# Side-chain changes in a minibinder against a cytochrome from Enterobacteriaceae

The surface that the binder covered on this cytochrome from Enterobacteriaceae was made mostly of helices and adjoining loops, with hydrophobic and aromatic side chains set among charged ones. The binder was a helical miniprotein of 71 residues.

Target sequence: MTNETKPLTDFDQMMKDLSAENKPVEFGKYTFYVRPMTVAEYNIHTENDDKLSRDEETIFRCTMNKDGSQMFTNIEQVKLLNVQLRRVLIGNIAHLTLYIDPAVFEKK

Starting binder sequence: SKLMEEFLKMFAKLFDLVDKKGVDPEEILERMVMVASFADDENYEKLKERILPLINPENRKVFLERVKKVQ

The predicted pose of the binder on its target:
């Protein structure tokens, strides 16, 4: 495997750029940041039959700090979220992951 | 909600494009199941009420069966 003593690979740069584009989500006076699921995370989510744990795990993975680091360090922190904040976070993560502008398909 | 309305508009347009642009209806159904999987019980019932009329009758059973597996 490549030694990462040099600052950035093409993959590392891509991941940094994608972090910088995380979507802000407002809840009261607070701002949260979310990103879409990766392909691997989408597969993990879809294969988990337990709705509560799969949503908690997805919120845990896809909720970011402004600087792009992961906001939650322990999934138990996600379990402490009030119901409305949970709904807002999972709804926005789902939209980022699953929404496609239909205009993409209208081009001939 | 606003996000739910955006999904509903998306699905309506995508189903219109099945005949016109060859959009695969199975991909639309899979995406609809996934959107439903993120809804809580209250939002799921509202989503179901709005989304089922968009689905061709022969595919409604398939949608409901798949959602049952992820609920």

Every structure and every verdict on binding here came from prediction, not measurement.

At the start, the binder's first helix ran along the target from Asn92 and His95 to Phe105 and Lys108. Its second helix lay against target Tyr42, His45, Ile90 and Leu98, and the following loop reached target Lys51 and Arg87. Each round began from the best design so far.

1. The first round put tryptophan in place of Leu17, which touched target Glu106 from the first helix, and histidine in place of Phe38, which sat among target Met37, His45, Ile90, Ala94 and Leu98. Predicted binding went down sharply, and the starting design stayed. The variant could not be placed reliably on the target. A polar imidazole may have suited that largely hydrophobic pocket poorly, though the bulky tryptophan could also have been responsible.

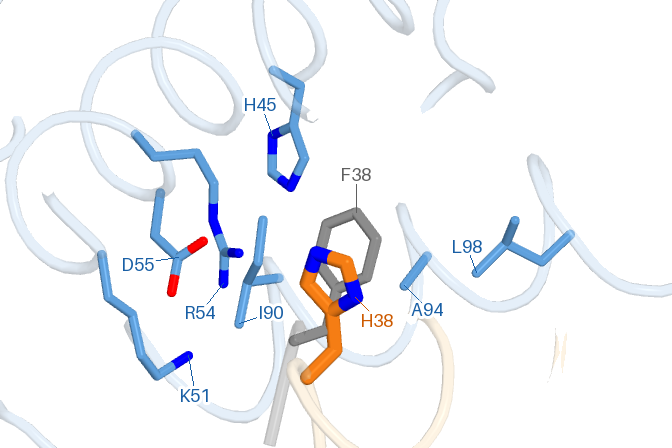
Histidine in place of binder Phe38, with the old side chain gray, the new one orange and target residues, including His45, Ile90 and Leu98, blue. These views use one predicted model apiece and draw its polar contacts as dashes; the text goes by what most predictions agree on, which may be fewer bonds.

2. The binder received glutamine in place of Val23, a loop residue resting against target Phe105, and methionine in place of Ile55, a loop residue with no lasting target contact. The computed outcome was an improvement, and both changes were carried forward. Neither new side chain held on to the target. Elsewhere, binder Glu6 reached target Tyr99, and binder Met34 and Ser37 engaged target His45, while binder Lys21 left target Glu106. The binder may have settled differently, but the contacts gave no direct explanation.

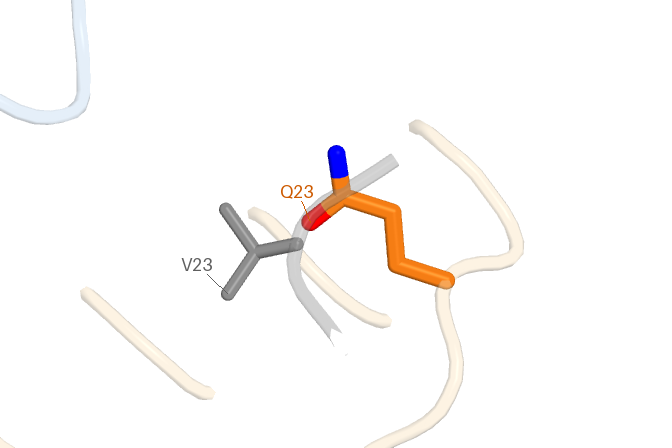
Glutamine in place of binder Val23, with the earlier binder overlaid on the new pose and no target residue near enough to draw.

3. Next came leucine in place of Arg31 and lysine in place of Ala39. From the second helix, Arg31 had hydrogen-bonded to the backbone of target Leu98 and touched Ile100, while the Ala39 backbone had bonded to target Lys51. Once these were introduced, the modelled interaction weakened greatly, and both were dropped. Leu31 still met target Leu98 and Ile100 but could not supply the hydrogen bond, and Lys39 only grazed target Lys51 and Asp55. The lost bond to Leu98 was a plausible cause, as was a new positive charge near Lys51.

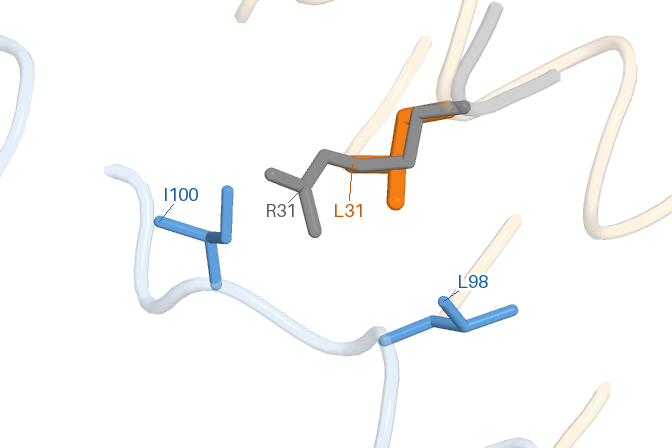
Leucine in place of binder Arg31, beside target Leu98 and Ile100.

4. Glutamate in place of Ala39 was tried alone, at the loop position whose backbone bonded to target Lys51. This variant was predicted to associate about as readily as the best design so far, and was not kept. Glu39 merely brushed Lys51, and binder Ser37 lost its hydrogen bonds to target His45 and Arg54, which suggested that these polar links contributed little.

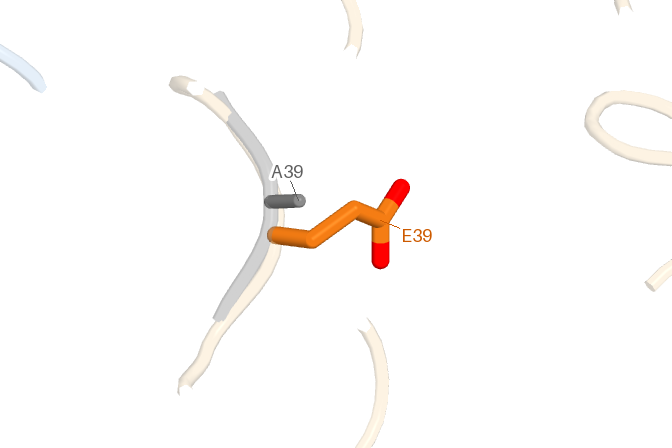
Glutamate in place of binder Ala39, with no target residue within drawing range.

5. This round combined lysine in place of Leu17, leucine in place of Val35 and leucine in place of Lys69. The old residues had touched target Phe105, Leu98 and, faintly, Asp49, respectively. Computed binding fell steeply, and all three were discarded. No dependable pose emerged. A charge beside the Phe105 ring or crowding at Leu98 could have been the cause, but the effects could not be separated.

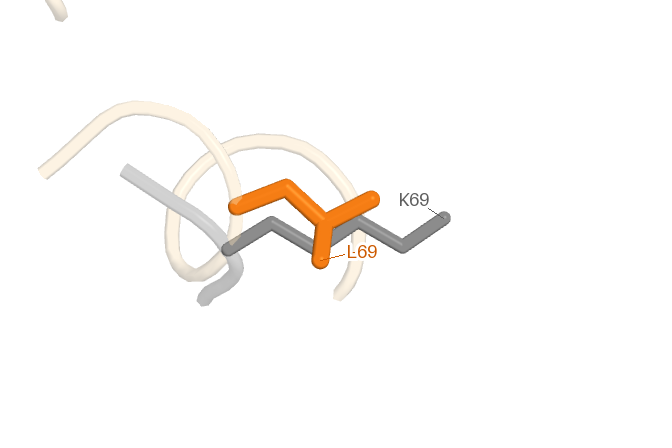
Leucine in place of binder Lys69, overlaid on the earlier design's pose, with no target residue close enough to show.

6. The first helix took histidine in place of Leu3, which lay against target Asn92 and His95, and threonine in place of Lys13, which touched target Pro102 and formed a salt bridge with Glu106. The predicted outcome was essentially no change, and neither was adopted. His3 kept the same partners, while Thr13 kept only Pro102. The salt bridge seemed dispensable, unless gains elsewhere, such as binder Arg31 leaning on target Leu98, offset its loss.

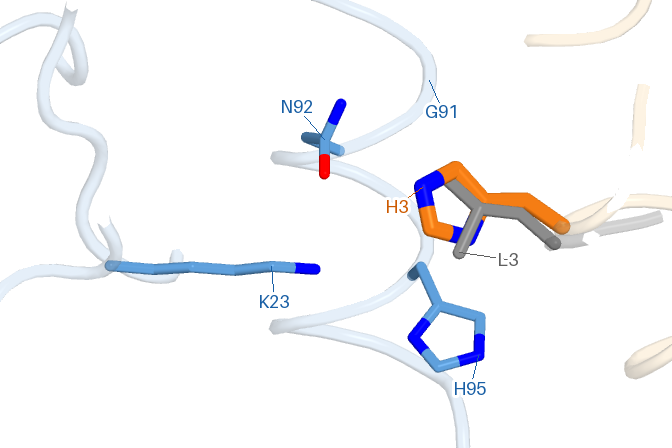
Histidine in place of binder Leu3, near target Lys23, Gly91, Asn92 and His95.

7. Tyrosine went in place of Leu14, a first-helix residue in contact with target Phe105. With it introduced, the modelled interaction persisted much as before, so leucine stayed. Tyr14 met the same ring, and binder Met10 and Lys13 now reached it too. Apparently either an aliphatic or an aromatic side chain could cover that surface.

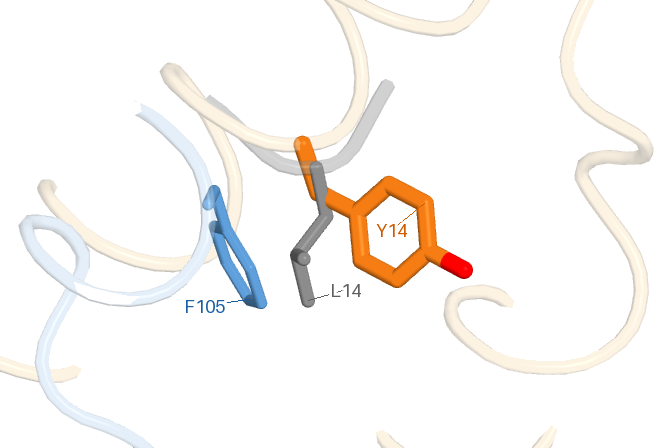
Tyrosine in place of binder Leu14, next to target Phe105.

8. In the second helix, tryptophan went in place of Met34, which touched target Tyr42, His45, Thr46 and Leu98. The variant was predicted to associate more readily and became the best design so far. Trp34 lay against target His45, Thr46 and Arg54, while binder Ser37 and Ala39 lost their hydrogen bonds to the target. A broad, rigid ring against histidine and arginine probably outweighed those losses.

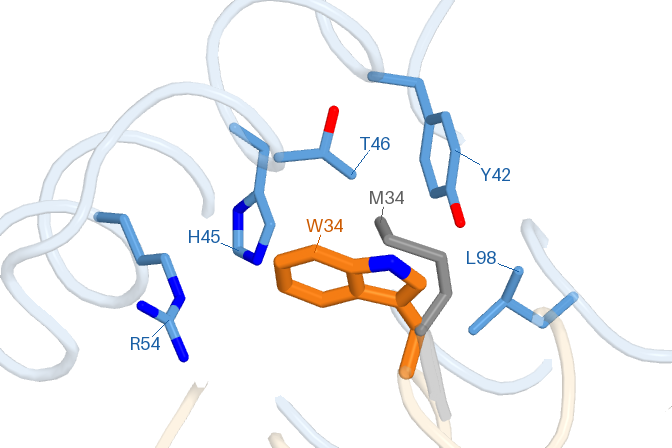
Tryptophan in place of binder Met34, among target Tyr42, His45, Thr46, Arg54 and Leu98.

9. Tyrosine in place of Leu17, then touching target Glu106, was paired with alanine in place of Val70, whose backbone in the fourth helix bonded to target Arg54. Predicted binding went down, and the pair was set aside. Ala70 kept the backbone bond, Tyr17 met target Phe105 instead of Glu106, and binder Glu6 lost its packing against target His95. The larger ring may have nudged the first helix, although a cost from trimming the valine could not be excluded.

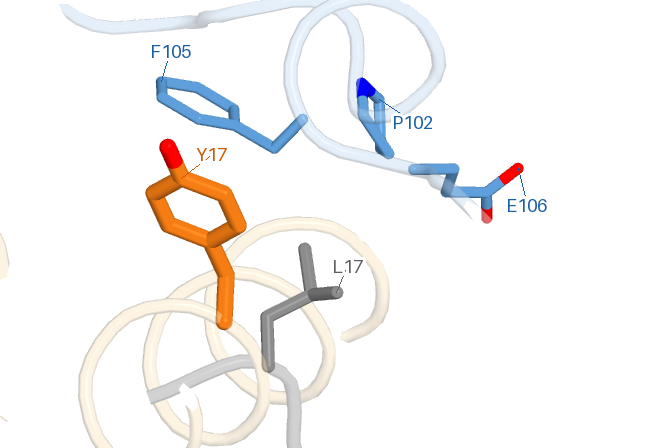
Tyrosine in place of binder Leu17, with target Pro102, Phe105 and Glu106.

10. A single change put valine in place of Leu3, the neighbour of target Asn92 and His95. The computed outcome was about the same, and leucine was retained. Val3 reached only His95, while salt bridges appeared from binder Glu27 to target Lys108 and from binder Glu42 to target Arg87. Together with the earlier histidine, this suggested some latitude at the start of the first helix.

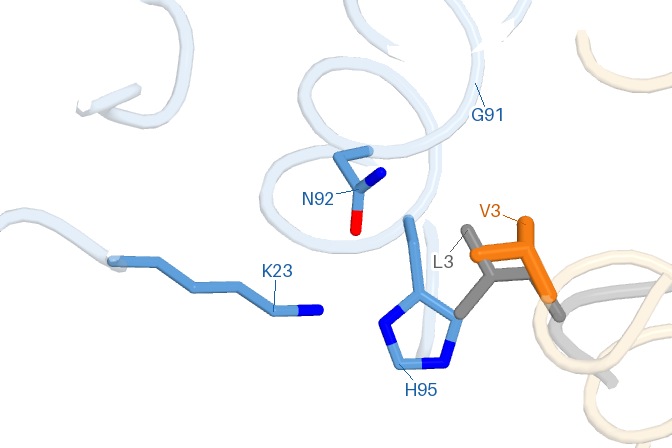
Valine in place of binder Leu3, with target Lys23, Gly91, Asn92 and His95.

11. Three changes came together: isoleucine in place of Met10, methionine in place of Arg31 and methionine in place of Phe38. Met10 had touched target Tyr99 and Ile100, Arg31 had bonded to the backbone of target Leu98, and Phe38 had occupied the pocket by target Ile90 and Ala94. Once they were made, the predicted interaction weakened drastically, and none was kept. There was no trustworthy pose to inspect. Removing the arginine's hydrogen bond was again a suspect, but either of the other changes could have disturbed the hydrophobic fit.

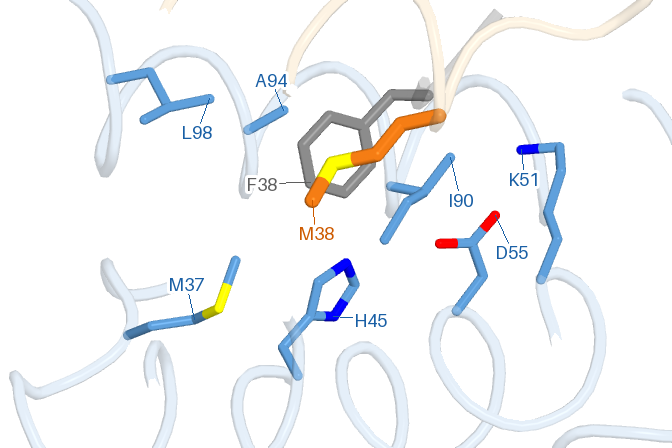
Methionine in place of binder Phe38, overlaid on the earlier design's pose near target Met37, His45, Ile90, Ala94 and Leu98.

12. Glutamate in place of Leu3, beside target Asn92 and His95, came with arginine in place of Ala12, a first-helix residue with no persistent target contact. The variant was predicted to associate far less readily than the best design so far and was dropped. Its position on the target was uncertain. Since histidine and valine had been tolerated at position 3, the cost of partly burying a negative charge was a reasonable guess, though the arginine was never tested alone.

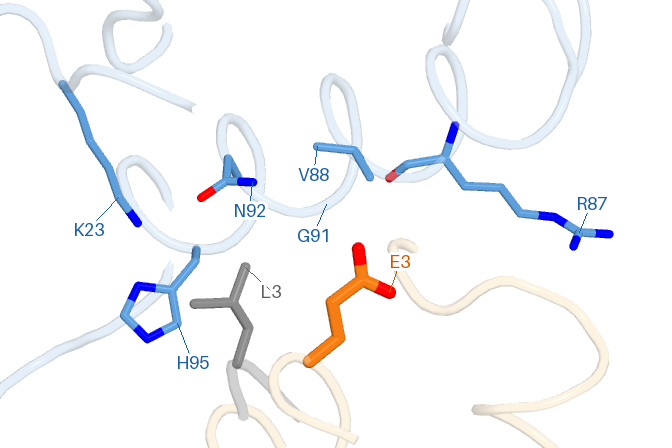
Glutamate in place of binder Leu3, superposed on the earlier design's pose near target Lys23, Arg87, Asn92 and His95.

13. This round put isoleucine in place of Leu17, phenylalanine in place of Trp34 and valine in place of Phe38. Leu17 had touched target Glu106; Trp34, target His45, Thr46 and Arg54; and Phe38, target His45, Ile90, Ala94 and Leu98. Predicted binding went up, and all three were carried forward. Ile17 spanned target Pro102, Phe105 and Glu106. Phe34 nestled among target Met37, Tyr42, His45, Thr46 and Leu98, while Val38 touched only Ile90. Binder Glu30 also gained a hydrogen bond to target Tyr42, and binder Val35 left target Leu98. The smaller residue at 38 may have let the ring one helical turn away seat more fully, but no single change could claim the gain.

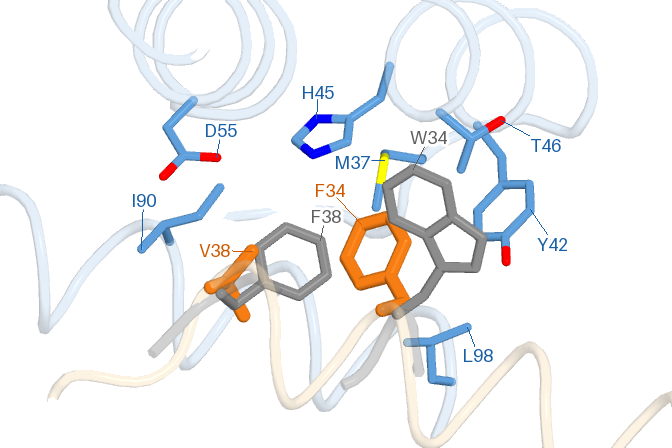
Phenylalanine in place of binder Trp34 and valine in place of Phe38, with target Met37, Tyr42, His45, Ile90 and Leu98.

14. The binder took leucine in place of Met10, which lay on target Tyr99 and Ile100, and glutamate in place of the terminal Gln71, whose backbone bonded to target Lys51. The computed outcome was a large decline, and both were rejected. Leu10 kept Tyr99 but traded Ile100 for target Pro102, and Glu71 scarcely reached Lys51. Binder Phe7 lost target Tyr99, and binder Val70 lost its bond to target Arg54. A branched side chain may have fitted less well than flexible methionine, or the loosened tail may have mattered.

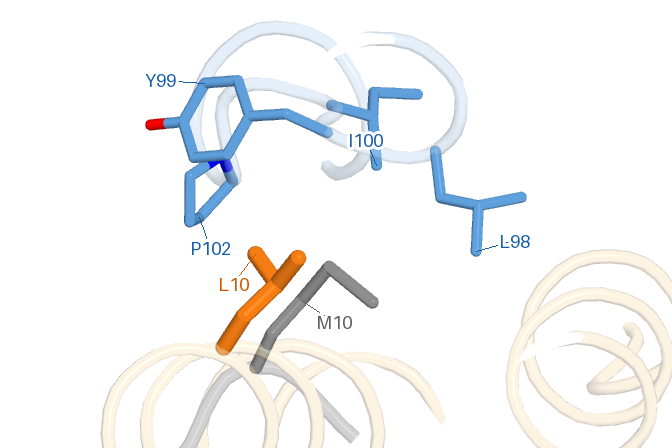
Leucine in place of binder Met10, by target Leu98, Tyr99, Ile100 and Pro102.

15. Isoleucine went in place of Lys21 and asparagine in place of Arg31. The old side chains had hydrogen-bonded to the target backbone at Glu106 and Leu98, respectively. With these introduced, the modelled interaction weakened severely, and neither was retained. No convincing pose was found. Isoleucine's side chain cannot donate a hydrogen bond, and asparagine was probably too short to reach where arginine had.

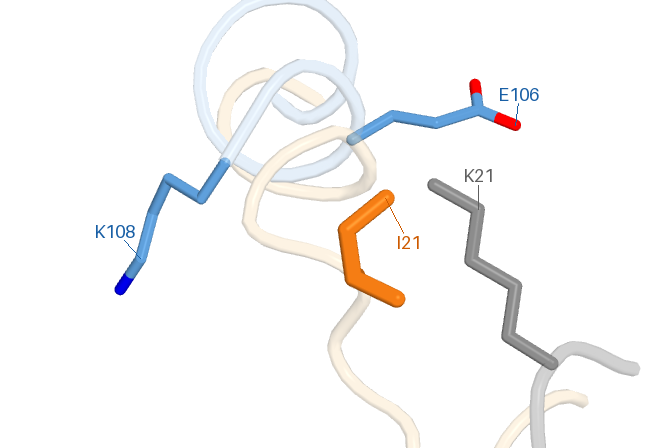
Isoleucine in place of binder Lys21, overlaid on the earlier design's pose beside target Glu106 and Lys108.

16. Leucine was tried in place of Glu6, a first-helix residue that both leaned on target His95 and hydrogen-bonded to it. The variant was expected to associate less readily than the best design so far, so glutamate stayed. Leu6 still touched His95, without the hydrogen bond, and binder Phe7 lost contact with target Tyr99. Because this change came alone, it was fair evidence that His95 preferred a polar partner here.

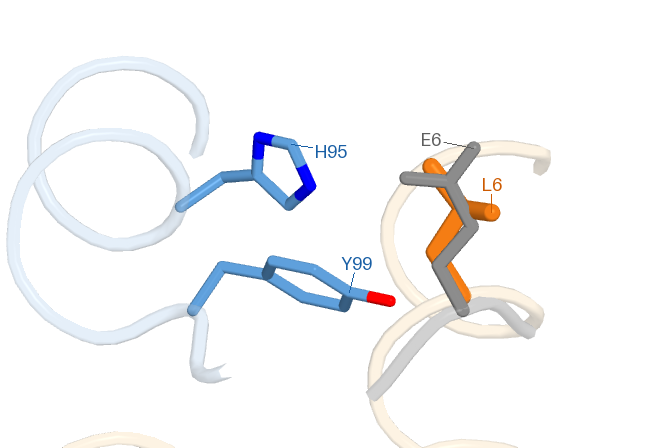
Leucine in place of binder Glu6, with target His95 and Tyr99.

17. Tyrosine in place of Leu3 was combined with phenylalanine in place of Arg31 and valine in place of Ala39. Leu3 had touched target Asn92 and His95, Arg31 had bonded to target Leu98, and Ala39 by now had no regular partner. Computed binding dropped a long way, and the set was abandoned. The variant had no reliable placement. The result fitted a need for arginine at 31, though added bulk at the other two positions might have contributed.

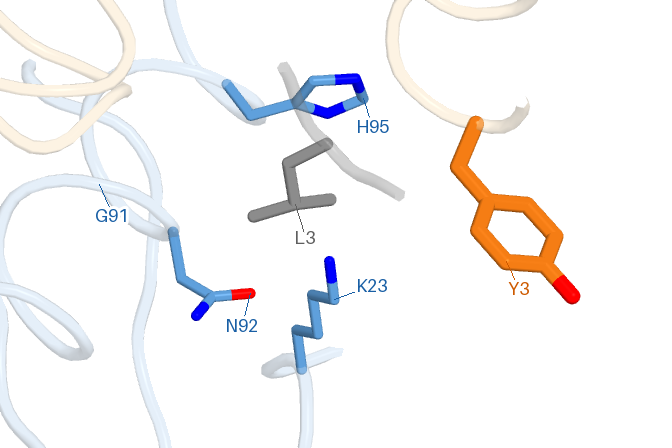
Tyrosine in place of binder Leu3, superposed on the earlier design's pose with target Lys23, Gly91, Asn92 and His95.

18. The changes were tryptophan in place of Leu3, lysine in place of Leu14 and isoleucine in place of Phe34. Leu3 had met target Asn92 and His95, Leu14 had covered target Pro102 and Phe105, and Phe34 had filled the site around target Tyr42, His45 and Leu98. The predicted outcome was a steep decline, and none was kept. Without a dependable pose, the candidates were a charge on a hydrophobic patch, the missing ring at 34 and crowding at 3.

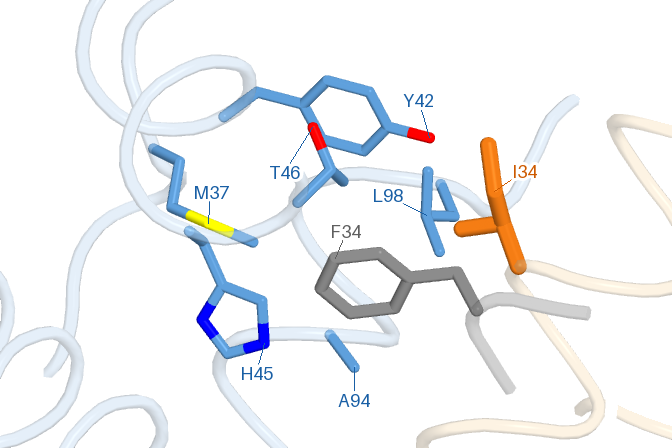
Isoleucine in place of binder Phe34, overlaid on the earlier design's pose among target Met37, Tyr42, His45, Thr46 and Leu98.

The best design overall came from round 13. It differed from the start in having Ile17, Gln23, Phe34, Val38 and Met55, and it was predicted to bind far better, with a confidently modelled interface.

Final binder sequence: SKLMEEFLKMFAKLFDIVDKKGQDPEEILERMVFVASVADDENYEKLKERILPLMNPENRKVFLERVKKVQ

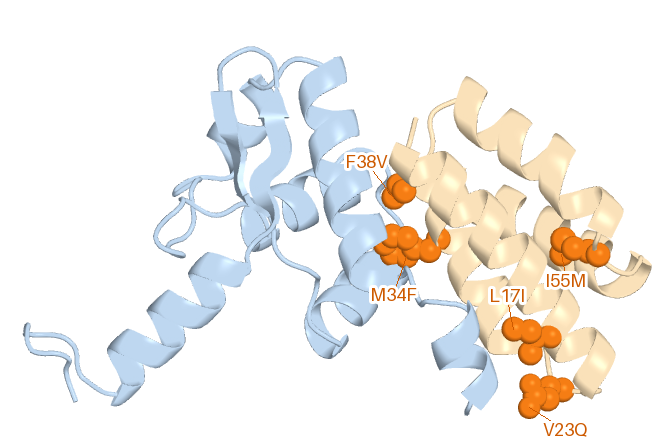
The whole final complex, with the target pale blue, the binder pale orange and the side chains that differ from the start as orange spheres.

On the binder's second helix, the predictions favored an aromatic ring at 34, facing target His45 and Thr46. Tryptophan improved on methionine by itself, and the best arrangement had phenylalanine there with a small hydrophobic valine at 38, against target Ile90. They also favored keeping Arg31, which bonded to the backbone of target Leu98. Every variant lacking it fared far worse, although each carried other changes too.

Along the first helix, the predictions favored a hydrogen-bonding Glu6 for target His95, followed by a hydrophobic stripe of Phe7, Met10, Leu14 and Ile17 over the target from Leu98 to Phe105. Phe7 was never varied, and position 14 also accepted tyrosine. Binder position 3 tolerated valine or histidine, 13 tolerated threonine and 39 tolerated glutamate, all without predicted gain.

The clearest things to avoid in the binder were leucine at 6 and the loss of Arg31. On the weaker evidence of combined changes, the predictions also disfavored charges at 3, 14 or 17, large rings at 3 or 17, branched side chains at 10 and histidine at 38.